# Tuning a minibinder against a DUF559 domain-containing protein

The target, a DUF559 domain-containing protein: MPVYIPSRYLGSLNIESKAKVPTKTQSDIKKAHAKLQARIQRNLIGLPPYEQEYLFHPSRKWRMDYAWPDSKLALEVHGGHHTKGRHTRGLGFANDREKMNEAQLLGWIVIEVTTDNIPQMRGWIEHALDIRNGDQ

The starting binder, 73 residues long: DPDFRDLAYVYRALRRRGSSPEEIRRYVRQYTYAYYGAEAGLPSKNGEYDPSQFSPEERRAYEREIDDFLRAQ

Backbone model:
């Protein structure tokens, strides 16, 4: 059922510009990023302790979002940052491929998630931990 | 609710590992308090929230939600 709005309400919107506030889009992006990180962490409850922003490479400043270093297992979360200039991020894409290749060559399993596959994330991490335990 | 879908996946993973019903309830409680703590902007310790950060009324409501979730599984 549509809601009726009296005509007199529409006429009262003749108002000049208000003082600036942060754009709803930027505030929403920051809140979404924080909510994404909190959601990831809730899905890790009961797993072994992890490290955040872990430096895994001997000479490059690459960081894993989440890491279990004793198992050489990492979790990378995609979609936590707003992406301005996404048509120009070819170098960022290539750098990420180098990071992942070098992680694999150093013996890391890297699990990567977006918001769409977070529900499967725990199963993948548990499977990777089982692989590491089986290597013993 | 997408977030409760996540909790269902966590529940099933804990079942597959052979976690006891008491352990599963403990983790489901931890998840529930972490959800509401993050929504309220409360400080955490490594992603964990102390129940004392919530009012008695909030804790009672969350415990009912935990019971309802577990019953539905």

The site spans a helical stretch of the target bearing Arg39, Arg42 and Asn43, the following loop from Ile45 to Tyr50, and another helical stretch from Ile118 to Glu126. The binder meets it mainly through its first two helices.

Every structure and effect on binding here is computed, not measured. Each round alters the binder's parent sequence, meaning the best design so far, and is judged against it.

## Round 1: Ala38Pro

The binder's Ala38, in helix 2, only grazes the target's Ala38 and Arg42. Adding Ala38Pro should make binding no different. Proline brushes the same residues, and contacts gained elsewhere bring no clear benefit. The parent sequence stays.

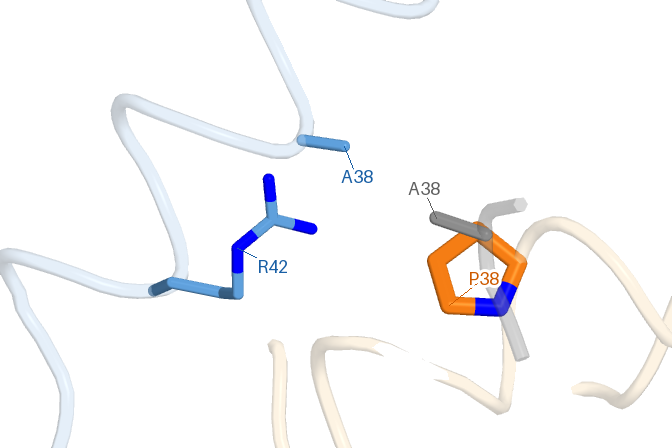
Ala38Pro near the target's Ala38 and Arg42, with the old side chain gray, the new one orange and target residues blue. Here and below, any dashes link polar atoms that lie close in one sampled model; the text counts only contacts that most of the models share.

## Round 2: Asp6Val

Asp6, in binder helix 1, forms a salt bridge with the target's Arg39 and both touches and hydrogen-bonds to its Asn43. Asp6Val is predicted to weaken binding greatly, and is dropped. The variant cannot be placed reliably on the target, probably because valine offers neither a charge nor a hydrogen-bonding side chain.

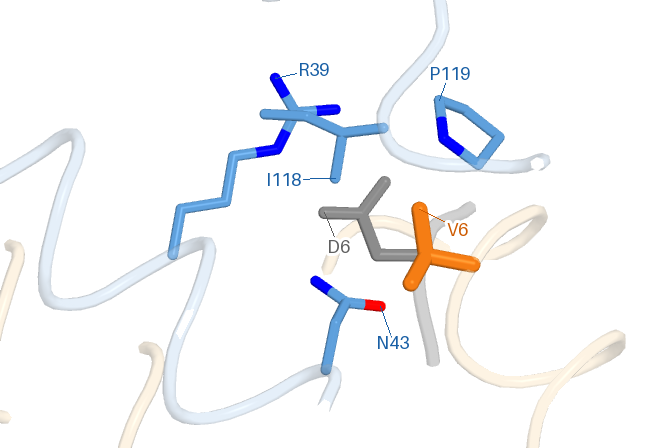
Asp6Val with the target's Arg39, Asn43, Ile118 and Pro119.

## Round 3: Asp6Lys

This substitution reverses the charge of the binder aspartate that engages the target's Arg39 and Asn43. Lysine here is expected to weaken binding sharply, so Asp6 stays. No dependable binding position emerges. A positive side chain would plausibly repel the arginine that aspartate attracts.

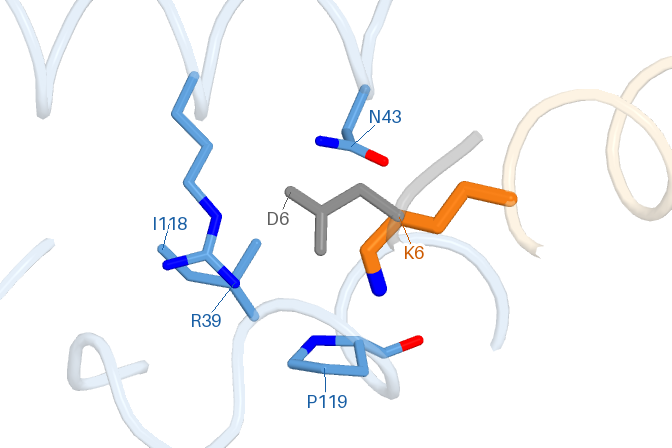
Asp6Lys with the target's Arg39, Asn43, Ile118 and Pro119.

## Round 4: Asp1Thr + Leu14Phe

The binder's Asp1 makes no lasting target contact, while Leu14, in helix 1, skims the target's Arg122. Adding both substitutions should make binding tighter, and this becomes the parent sequence.

Thr1 also stays clear of the target, but Phe14 rests against Arg122. Elsewhere, binder Tyr9 gains contact with target Gln120, and binder Asp3 loses its salt bridge to target Arg42. Aromatic rings pair well with arginine, but neither substitution is tried alone, so the credit cannot be assigned.

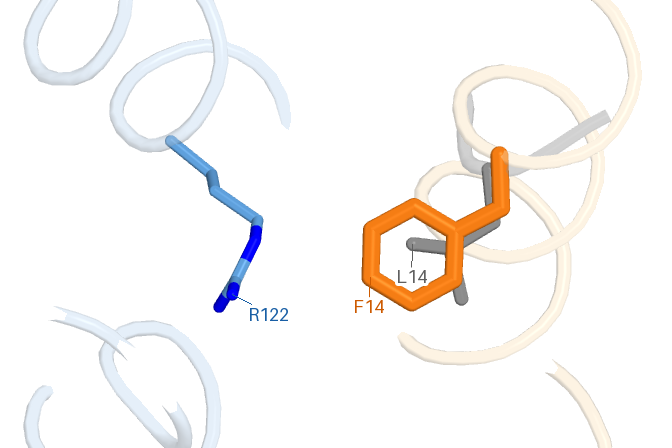
Leu14Phe beside the target's Arg122, with the old binder laid onto the new pose.

## Round 5: Asp6Lys

In the updated parent sequence, Asp6 still links to the target's Arg39 and Asn43. Asp6Lys greatly weakens predicted binding and is discarded. The model again finds no convincing arrangement, suggesting that the round 4 substitutions cannot offset the charge reversal.

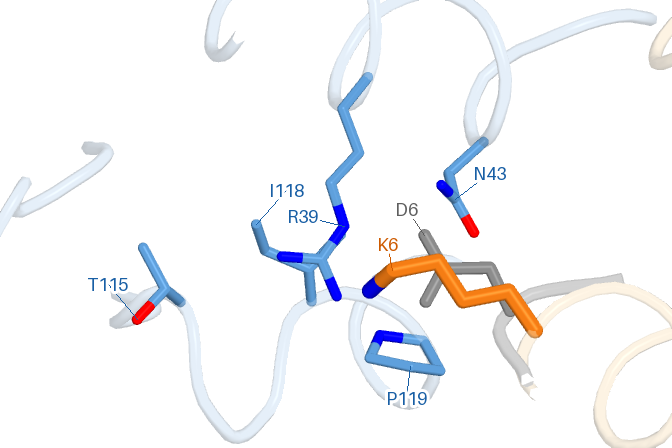
Asp6Lys laid onto the earlier design's pose, with the target's Arg39, Asn43, Thr115, Ile118 and Pro119.

## Round 6: Asp6His

Histidine now replaces the binder's Asp6, partner of the target's Arg39 and Asn43. This change is expected to weaken binding severely, and is not kept. The binder's placement becomes uncertain. Histidine can hydrogen-bond, but it is bulkier and lacks the negative charge, so polarity alone seems insufficient.

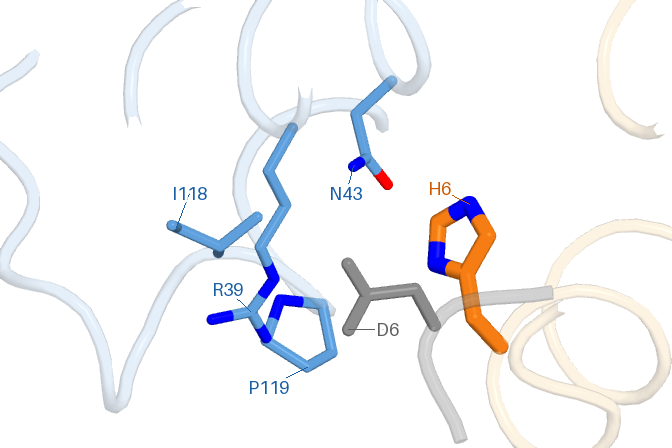
Asp6His with the target's Arg39, Asn43, Ile118 and Pro119.

## Round 7: Gln30Met

Gln30, in binder helix 2, lies against the target's Ile45. Adding Gln30Met should leave binding about the same. Methionine keeps that contact, perhaps because either side chain offers enough nonpolar surface for the isoleucine. Gln30 stays.

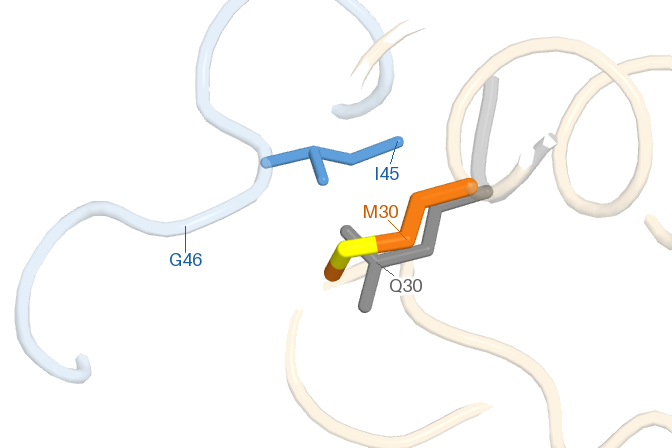
Gln30Met beside the target's Ile45 and Gly46.

## Round 8: Tyr31Ser + Asn46Tyr

The binder's Tyr31, in helix 2, leans on the target's Arg42. Its loop residue Asn46 touches the target's Tyr50 and makes a backbone hydrogen bond with it. Together, the substitutions weaken predicted binding and are set aside.

Ser31 only brushes the target's Arg42 and Ile45. Tyr46 contacts the target's Pro49 and Tyr50 without the hydrogen bond, and binder Arg5 ends up near the like-charged target Arg39. Any of these changes could contribute.

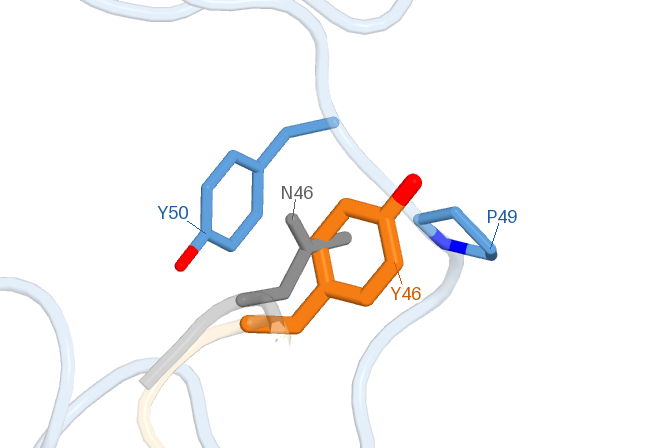
Asn46Tyr beside the target's Pro49 and Tyr50.

## Round 9: Pro2Glu

Pro2, at the start of binder helix 1, has no persistent target contact. Glutamate here is expected to strengthen binding, and joins the parent sequence.

Glu2 lies along the target's Arg39 and forms a salt bridge with it. Meanwhile, binder Asp3 switches its own salt bridge from target Arg39 back to Arg42. The extra acid probably helps by letting the helix engage both arginines.

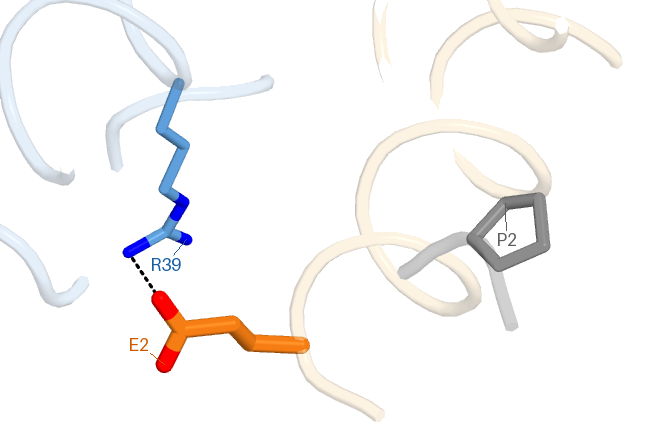
Pro2Glu beside the target's Arg39, with the old binder laid onto the new pose.

## Round 10: Thr32Tyr

Thr32, in binder helix 2, makes no regular contact with the target. Adding Thr32Tyr should make no real difference to binding. The ring finds no steady partner on the target either, which likely explains the result. Thr32 remains.

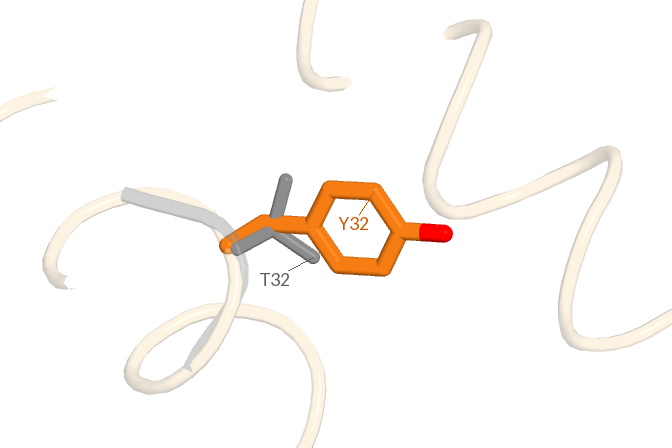
Thr32Tyr, with no target residue close enough to draw.

## Round 11: Glu39Ala

The binder's Glu39, in helix 2, just reaches the target's Lys35. Glu39Ala has essentially no effect on predicted binding and is not adopted. That faint contact disappears, while binder Tyr27 gains one with target Arg122. Despite their opposite charges, the glutamate and lysine apparently contribute little as a pair.

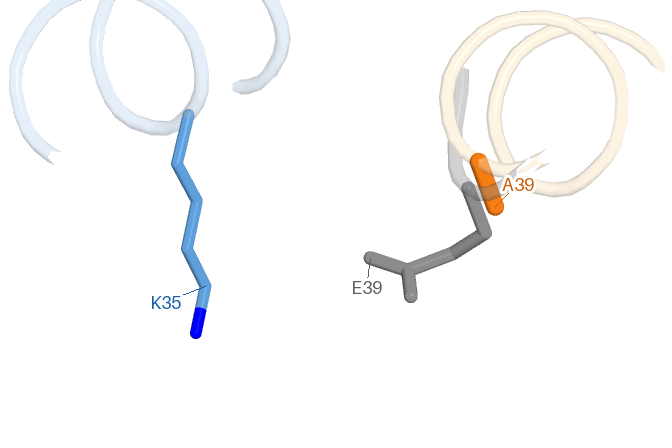
Glu39Ala near the target's Lys35.

## Round 12: Tyr31Met

The binder's Tyr31, resting on the target's Arg42, now changes alone. Methionine here is expected to weaken binding greatly, so the tyrosine stays.

Met31 only skims the target's Arg42 and Ile45, and the binder shifts: its Tyr27 meets target Gly46, while its Asp6 loses a contact with target Pro119. Serine also let go of Arg42 in round 8, suggesting that the broad ring helps seat the binder.

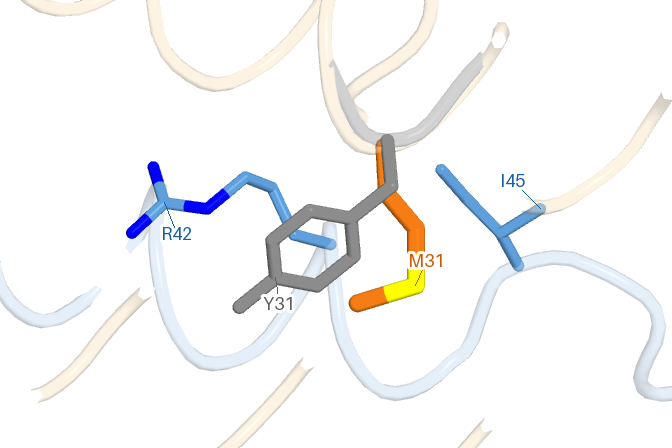
Tyr31Met with the target's Arg42 and Ile45, the old binder laid onto the new pose.

## Round 13: Asp6Trp

The binder's Asp6 bonds with the target's Arg39 and Asn43 and also touches its Pro119. Adding Asp6Trp should make binding far weaker, and it is discarded. No trustworthy complex emerges. Like every replacement tried here, tryptophan removes the negative charge, and its bulk may add crowding.

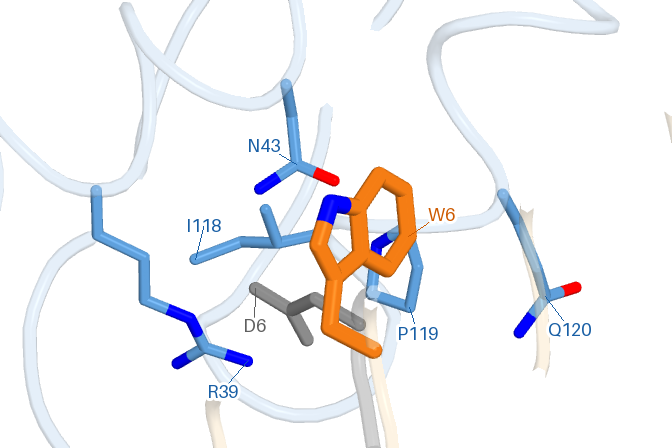
Asp6Trp laid onto the earlier design's pose, with the target's Arg39, Asn43, Ile118, Pro119 and Gln120.

## Round 14: Phe14Met

The binder's Phe14 sits against the target's Arg122. Phe14Met has little effect on predicted binding, and the parent sequence stands. Methionine makes no steady target contact, while binder Gly47 gains a backbone hydrogen bond to target Gln41. Either that bond compensates or the ring matters less than round 4 might suggest.

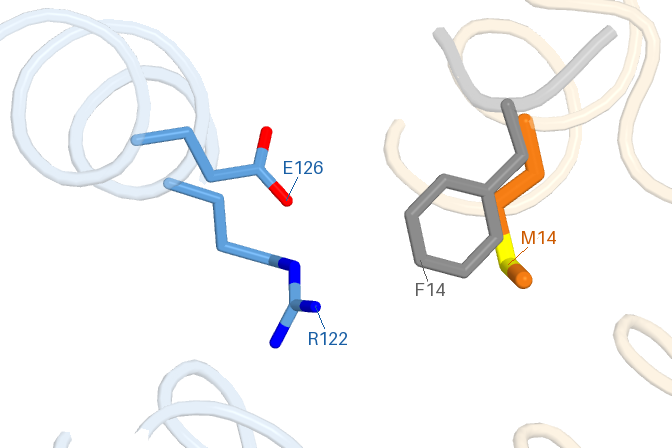
Phe14Met with the target's Arg122 and Glu126.

## Round 15: Arg17Gln

Arg17, in binder helix 1, forms a salt bridge with the target's Glu126. Glutamine here is expected to leave binding roughly as it is, and is not carried forward. Gln17 only grazes Glu126, so the bridge seems dispensable, perhaps because water competes for these charges.

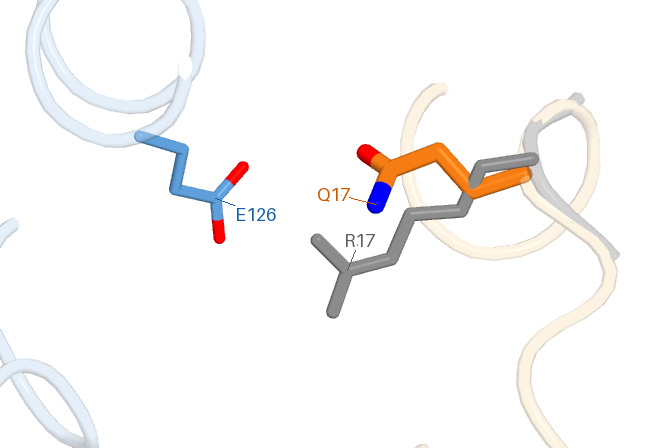
Arg17Gln beside the target's Glu126.

## Round 16: Ala13Tyr

Ala13, in binder helix 1, touched the target's Arg122 at the start but has no steady contact in the current parent sequence. Adding Ala13Tyr should make binding tighter, and it is kept.

Tyr13 settles against the target's Arg122, Gly123 and Glu126 and hydrogen-bonds to Glu126. Glycine's lack of a side chain probably leaves room for the ring, which covers surface that alanine cannot reach.

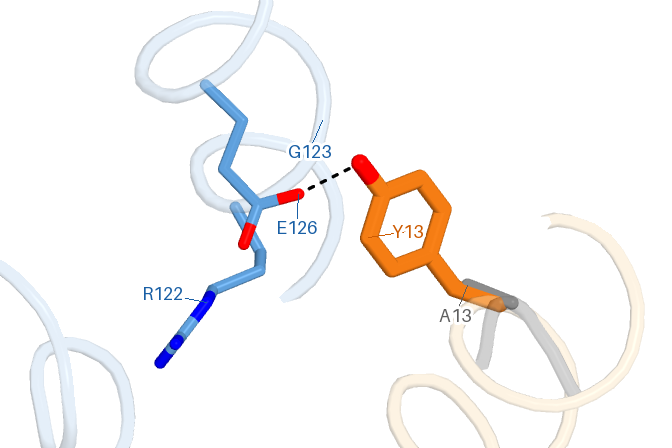
Ala13Tyr with the target's Arg122, Gly123 and Glu126.

## The resulting design

The best design carries Asp1Thr + Pro2Glu + Ala13Tyr + Leu14Phe. It is predicted to bind far better than the starting binder, with a confidently modelled interface.

Its sequence: TEDFRDLAYVYRYFRRRGSSPEEIRRYVRQYTYAYYGAEAGLPSKNGEYDPSQFSPEERRAYEREIDDFLRAQ

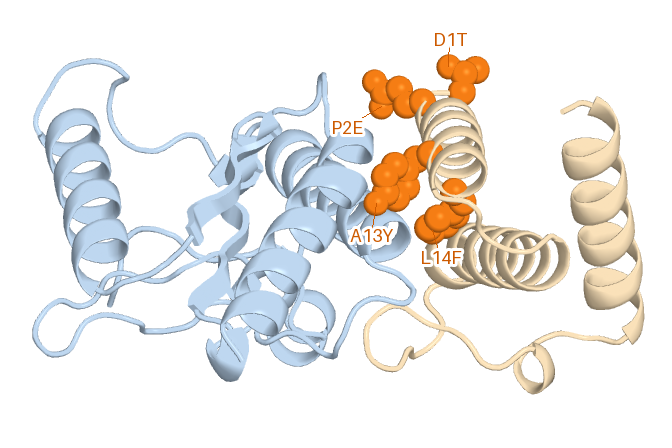
The whole final complex, with the target pale blue, the binder pale orange and side chains that differ from the start as orange spheres.

## What this target wants

The predictions favor acidic side chains early in binder helix 1, facing the target's Arg39 and Arg42. Asp6 is the most sensitive position tested, pairing with target Arg39 and Asn43. Glu2 adds a salt bridge to Arg39, while Asp3, never varied, pairs with Arg42.

They also favor tyrosine at binder position 31, against target Arg42, and at position 13, against target Arg122, Gly123 and Glu126. The binder's Tyr9, Tyr27 and Tyr35 line the interface too, though their importance is untested. Binder positions 14, 17, 30, 32, 38 and 39 each tolerate the alternative tried alone there, without a predicted gain.

The models argue against replacing the binder's Asp6 with a neutral or positive residue, or trading its Tyr31 ring for a nonaromatic side chain. Added bulk that cannot reach the target, as at binder position 32, is not expected to help.